# Designing a minibinder against a SegE-like GIY-YIG protein

The target was a putative endonuclease with a SegE-like GIY-YIG domain. Its site combined an acidic patch near the N-terminus, a tryptophan on a strand, and a C-terminal helix rich in lysine and arginine.

Target sequence: MNEWQYSPDWSEDELLDGSSVGFVYLFQFEDGYYIGVKQIWKGVKDCTKLTGAEKENGWRGYKTSSKKVQSMIDSGLNYTRTILWGFETMTEANYVESFLILTHSLAENILNKAMMTKCRIPNNTQKRKLKGIIRTIEEWLGNM

Starting binder, 63 residues: SQAEQAERMERRIRKAKVYMTGVDPGASAAEVRAVAREYAEELVRQLPKSGYTVEEVVERLLQ

All structures and effects on binding here were computational judgments of a predicted interface, and none was measured. Each mutant was made from, and compared with, the best design so far, called the reference.

## The binder's first helix

R8L+K15E appeared inconsequential for predicted binding. Binder Lys15 had paired with target Glu14 and rested on Trp10 and Trp85, whereas Glu15 only grazed target Trp10 and Ser19. Binder Leu8 lay more firmly against target Asp17 than arginine had, which may have compensated. Neither change was kept.

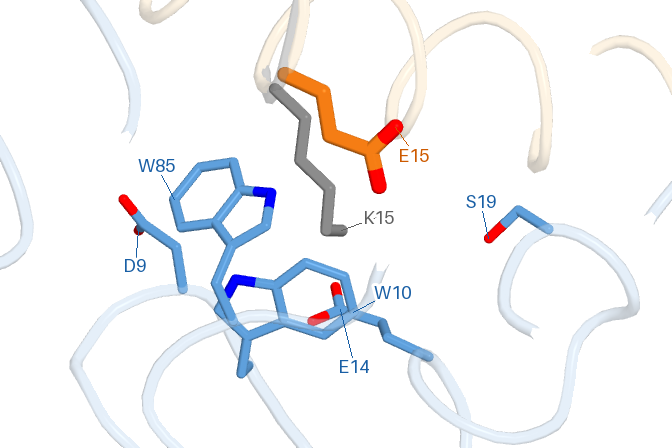
K15E near target Trp10, Glu14, Ser19 and Trp85, with the old side chain gray, the new one orange and target residues blue. Each close-up shows one of several predicted models, with close polar atoms joined by dashes; the text goes by what most predictions agree on, which may be fewer bonds.

With R14N+E38L, the binder's modelled hold on the target was essentially unchanged, and the reference stood. Binder Asn14 gave up the arginine's salt bridges to target Asp9 and Glu14, and Leu38 made no lasting contact. Either those bridges were dispensable or a new hydrogen bond from binder Gln46 to target Glu88 offset them.

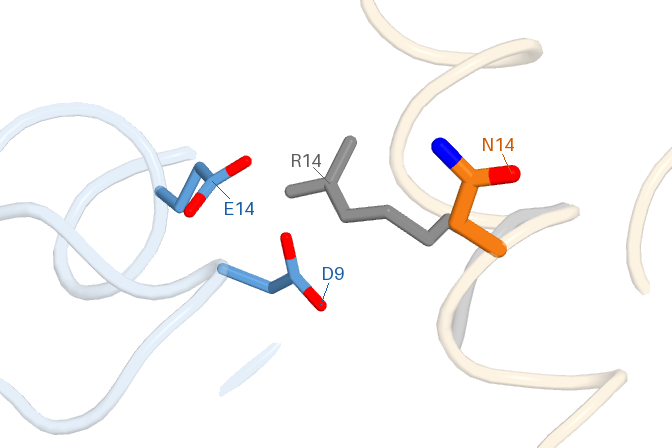
R14N beside target Asp9 and Glu14.

If Y19L+V35E was made, binding was predicted to be far poorer. The binder could not be placed reliably, so its new contacts were unknown. Binder Tyr19 had sat against target Trp85, Lys129 and Ile133, and binder Val35 against target Arg128. Shrinking one side chain and charging the other plausibly undermined that packing.

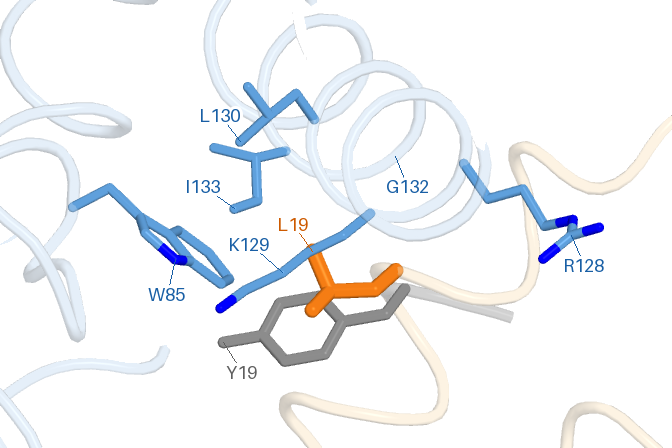
Y19L laid onto the reference pose, near target Trp85, Lys129 and Ile133.

R11K+K15R appeared to make little difference to computed binding and was not retained. Binder Lys11 leaned on target Glu14 as arginine had. Binder Arg15 stayed against target Trp10 but lost Trp85 and the Glu14 salt bridge. Both changes preserved positive charge, which probably still suited the acidic surroundings.

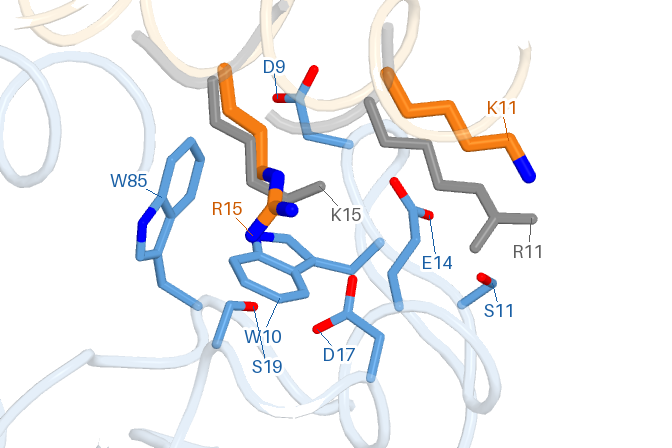
R11K+K15R among target Trp10, Glu14, Asp17 and Trp85.

With R14E+K15Y, the predicted hold loosened. Binder Tyr15 still lay against target Trp10 and Trp85 but could not form a salt bridge, and binder Glu14 lost touch with target Asp9 and Glu14. Removing both positive charges while adding an acid was probably a poor match for this patch.

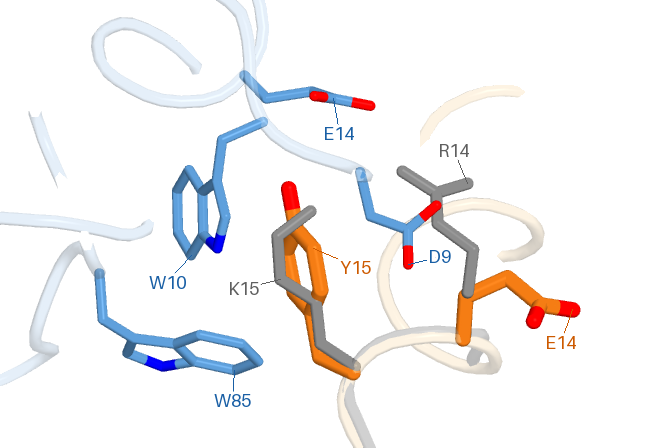
R14E+K15Y facing target Asp9, Trp10, Glu14 and Trp85.

## Along the target's C-terminal helix

If Y19A+E38G was made, binding was expected to be poorer. Binder Ala19 reached target Lys129 but no longer Trp85 or Ile133, and binder Gly38 lost the glutamate's light touch on target Thr125 and Arg128. The missing ring was a plausible cause, although glycine also tends to destabilize helices.

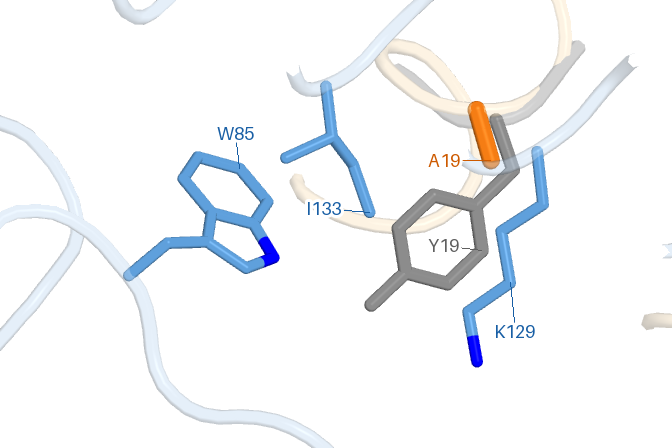
Y19A beside target Trp85, Lys129 and Ile133.

T21S+Q46E appeared neutral for modelled binding, leaving the reference in place. Binder Ser21 retained a hydroxyl and reproduced threonine's hydrogen bonding to target Arg135. Binder Glu46 had no stable partner, whereas glutamine had brushed target Glu88. Binder Arg12 also lost its salt bridge to target Asp17, at no evident net cost.

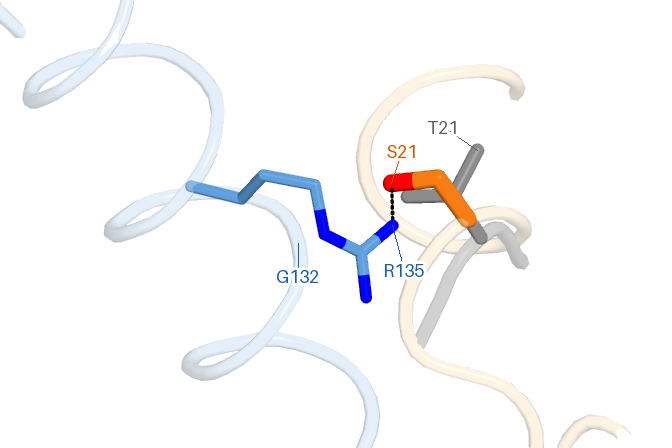
T21S next to target Gly132 and Arg135.

With Y19L+Y39H, the computed hold on the target weakened. Binder Leu19 kept target Lys129 and Ile133 but lost Trp85, while binder His39 settled against target Lys129. Binder Val18 also came off target Gly132. Leucine may have filled the space less well than tyrosine, though the histidine could have contributed.

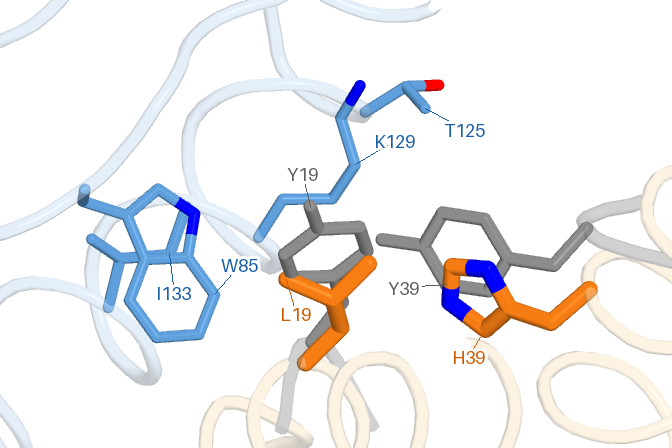
Y19L+Y39H with target Trp85, Thr125, Lys129 and Ile133.

If V35Y+K49Y was made, binding was predicted to be better, and this mutant became the reference. Binder Tyr35 rested on target Arg128 as valine had, but a ring offers arginine a broader surface. Hydrogen bonds appeared from binder Glu38 to target Thr125 and from binder Gln46 to target Glu88. Binder position 49 had no lasting contact before or after, making V35Y the likelier contributor, although it was not tested alone.

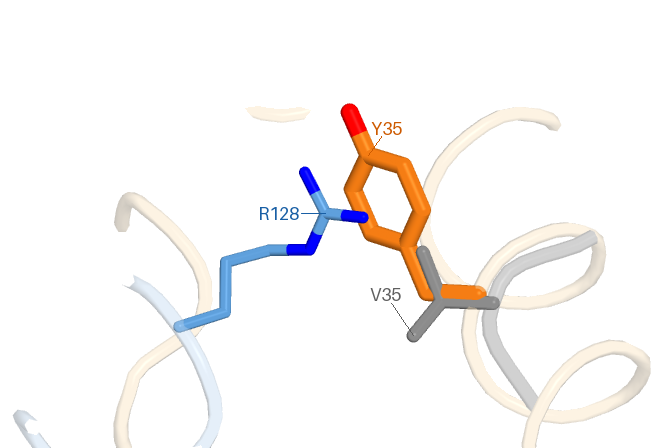
V35Y against target Arg128.

Y19H+G22N appeared detrimental to predicted binding. Binder His19 kept the tyrosine's partners, while Asn22 traded a backbone hydrogen bond to target Lys131 for bonds to Arg135, Thr136 and Glu139. However, the binder shifted, and its Arg12 and Lys15 lost their salt bridges to target Asp17 and Glu14. Gains along the helix seemingly came at the acidic patch's expense.

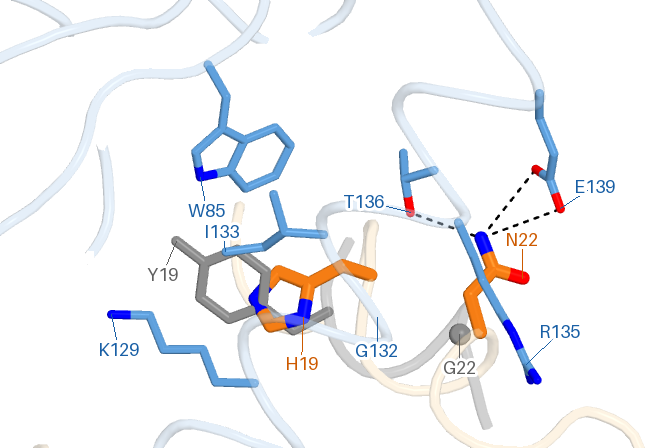
Y19H+G22N with the old binder laid onto the new pose, near target Trp85, Arg135, Thr136 and Glu139.

## The acidic patch and target Arg128

With R14T+Y35F, the modelled hold loosened. Binder Thr14 only skimmed target Asp9, losing the arginine's hydrogen bond to that backbone and its salt bridge to target Glu14. Binder Phe35 still lay on target Arg128. Since an earlier mutant had tolerated losing binder Arg14, the missing tyrosine hydroxyl may have mattered, but the contacts did not show how.

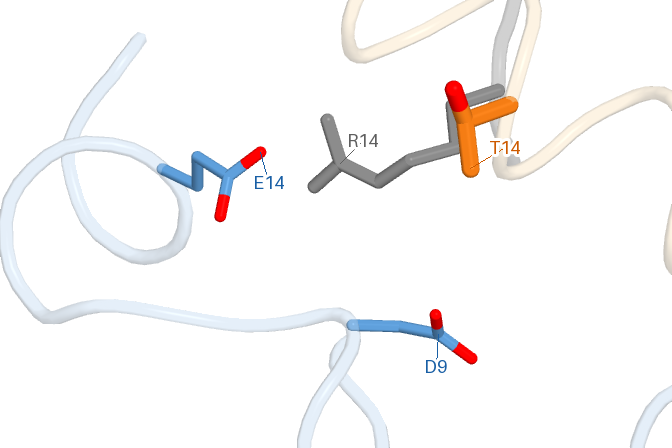
R14T near target Asp9 and Glu14.

If R12I+Y35F was made, binding was expected to be far poorer, and no dependable pose emerged. Binder Arg12 had held target Asp17 by both charge and backbone hydrogen bonding, which isoleucine's side chain cannot do. The previous mutant shared Y35F and suffered less, suggesting that binder Arg12 was harder to spare than Arg14.

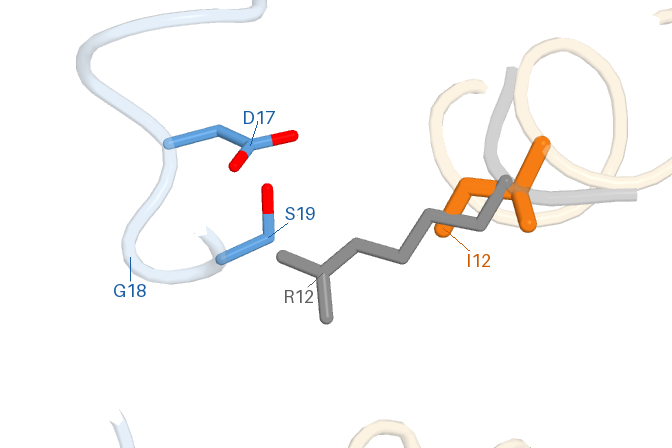
R12I laid onto the reference pose, beside target Asp17, Gly18 and Ser19.

## The binder's loop and second helix

A27D+Q46T appeared beneficial to computed binding and became the reference. Binder Ala27 had made no lasting contact, but Asp27 formed a salt bridge with target Arg128, which binder Val23 and Asp24 now also engaged. Binder Thr46 gave up the hydrogen bond to target Glu88. A more acidic loop facing a basic helix was the likely explanation, although the changes were not separated.

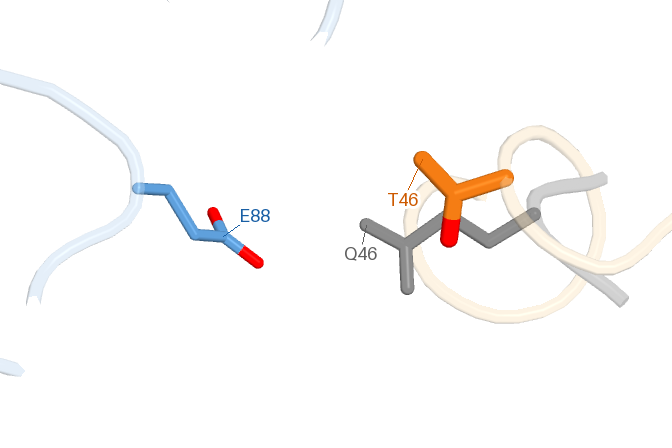
Q46T near target Glu88.

With E38A+E42M, the predicted hold loosened greatly. Binder Ala38 lost the glutamate's hydrogen bond and packing against target Thr125. Binder Met42 removed a close approach of like charges at target Glu88 but scarcely reached that residue. Any relief was apparently outweighed, perhaps also because binder Val18 and Val23 lost packing against the target helix.

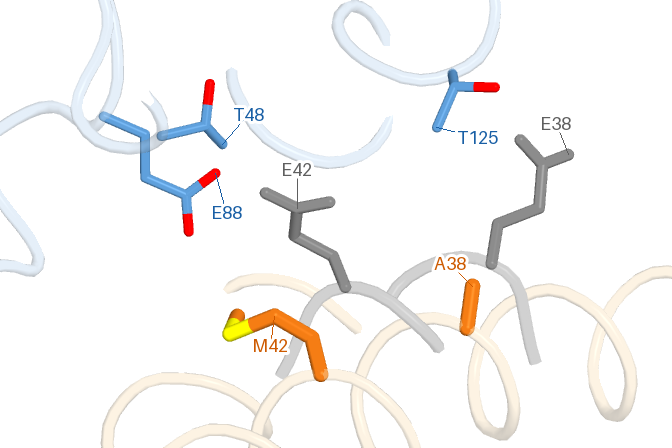
E38A+E42M with target Thr48, Glu88 and Thr125.

If T21D+Y35W was made, modelled binding was far poorer. Binder Asp21 kept the backbone hydrogen bond to target Arg135. Binder Tyr35 had by now spanned target Asn124, Thr125 and Arg128, but tryptophan met only Arg128. Binder Arg12 also let go of target Asp17 and Ser19, so the larger ring or the new charge may have disturbed the wider fit.

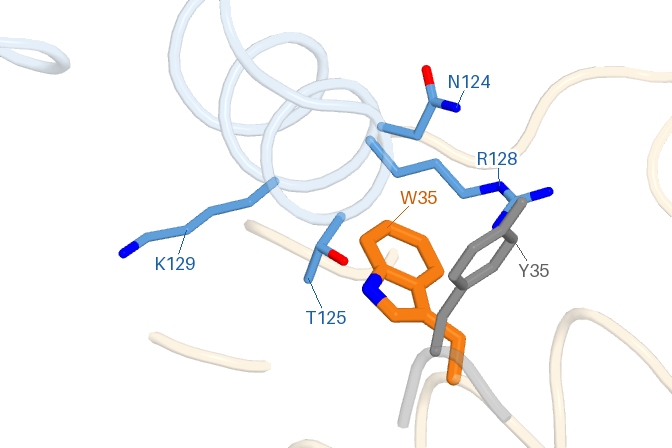
Y35W among target Asn124, Thr125, Arg128 and Lys129.

V23I+D24I appeared strongly detrimental to predicted binding. Binder Asp24 had formed salt bridges with target Arg128 and Lys131, whereas isoleucine merely rested on Lys131. Binder Ile23 hardly met target Arg128, where valine had packed, and binder Gly22 lost its backbone bond to target Lys131. Hydrophobic bulk seemed a poor substitute for charge pairing here.

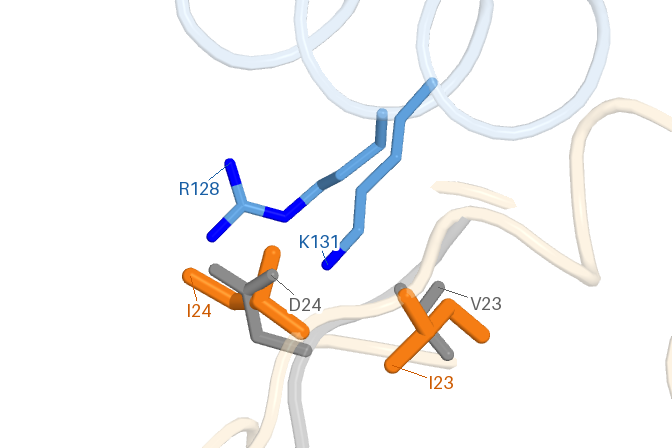
V23I+D24I beside target Arg128 and Lys131.

## The N-terminal end of the first helix

With R11H+K15M, the computed hold became much weaker. Binder His11 stayed on target Glu14 and added Trp10 and a hydrogen bond to the Asp9 backbone. Binder Met15 kept target Trp10 and Trp85 but lost the Glu14 salt bridge. Earlier mutants had tolerated losing that bridge, so the combined loss of positive charge, or binder Arg12's reduced contact, may have mattered more.

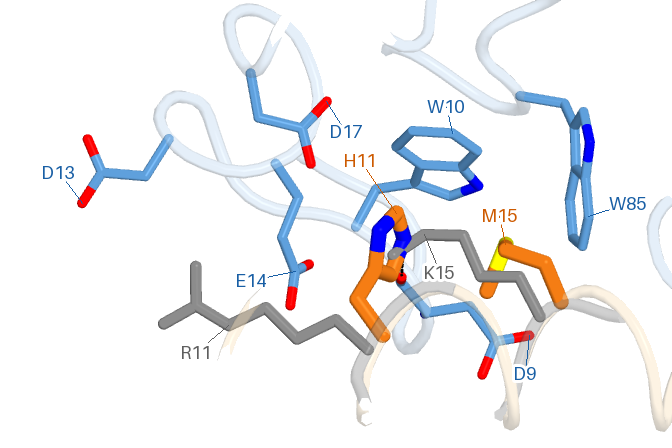
R11H+K15M near target Asp9, Trp10, Glu14 and Trp85.

If R8L+Y35I was made, binding was expected to be poorer. Binder Leu8 still lay against target Asp17, while binder Ile35 kept target Arg128 but lost Asn124 and Thr125. Binder Arg11 took over the salt bridge to target Asp17 from binder Arg12. R8L had been tolerated in an earlier pairing, which tentatively implicated the lost ring.

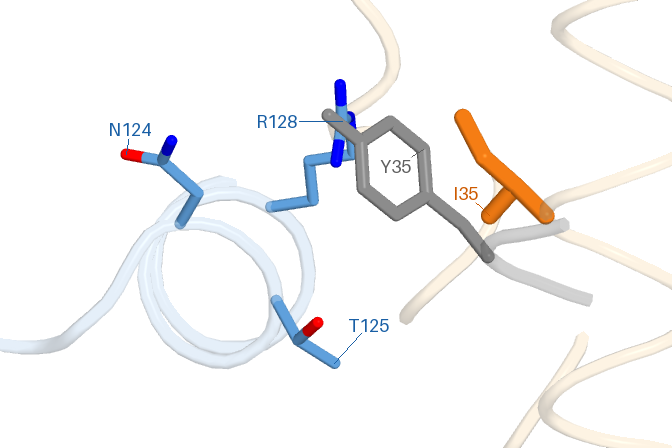
Y35I facing target Asn124, Thr125 and Arg128.

## The whole interface

The best design carried A27D+V35Y+Q46T+K49Y. It was predicted to bind far better than the starting binder, with a confidently modelled interface.

Final sequence: SQAEQAERMERRIRKAKVYMTGVDPGDSAAEVRAYAREYAEELVRTLPYSGYTVEEVVERLLQ

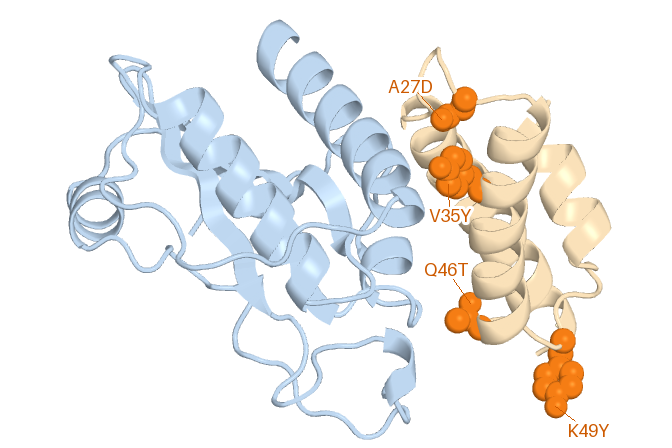
The final complex, with the target pale blue, the binder pale orange and side chains that differ from the start as orange spheres.

The predictions favored a binder with opposite charges on either side of a hydrophobic center. At the target's acidic patch, they favored long basic side chains at binder positions 11, 12 and 15, especially Arg12 against target Asp17. In the center, binder Val18 and Tyr19 together covered target Trp85, Lys129, Gly132 and Ile133. At the basic helix, they favored binder Asp24 and Asp27 facing target Arg128, with the backbone of binder Thr21 and Gly22 bonding to target Arg135 and Lys131. Binder Tyr35, Glu38 and Tyr39 supplied packing and hydrogen bonds around target Thr125.

The predictions disfavored removing several positive charges from the first helix in most pairings tried, making the loop more hydrophobic, cutting binder Glu38 down to alanine or glycine, and every tested replacement of binder Tyr19 or Tyr35. Because changes always came in pairs, each preference for a single position remained an inference.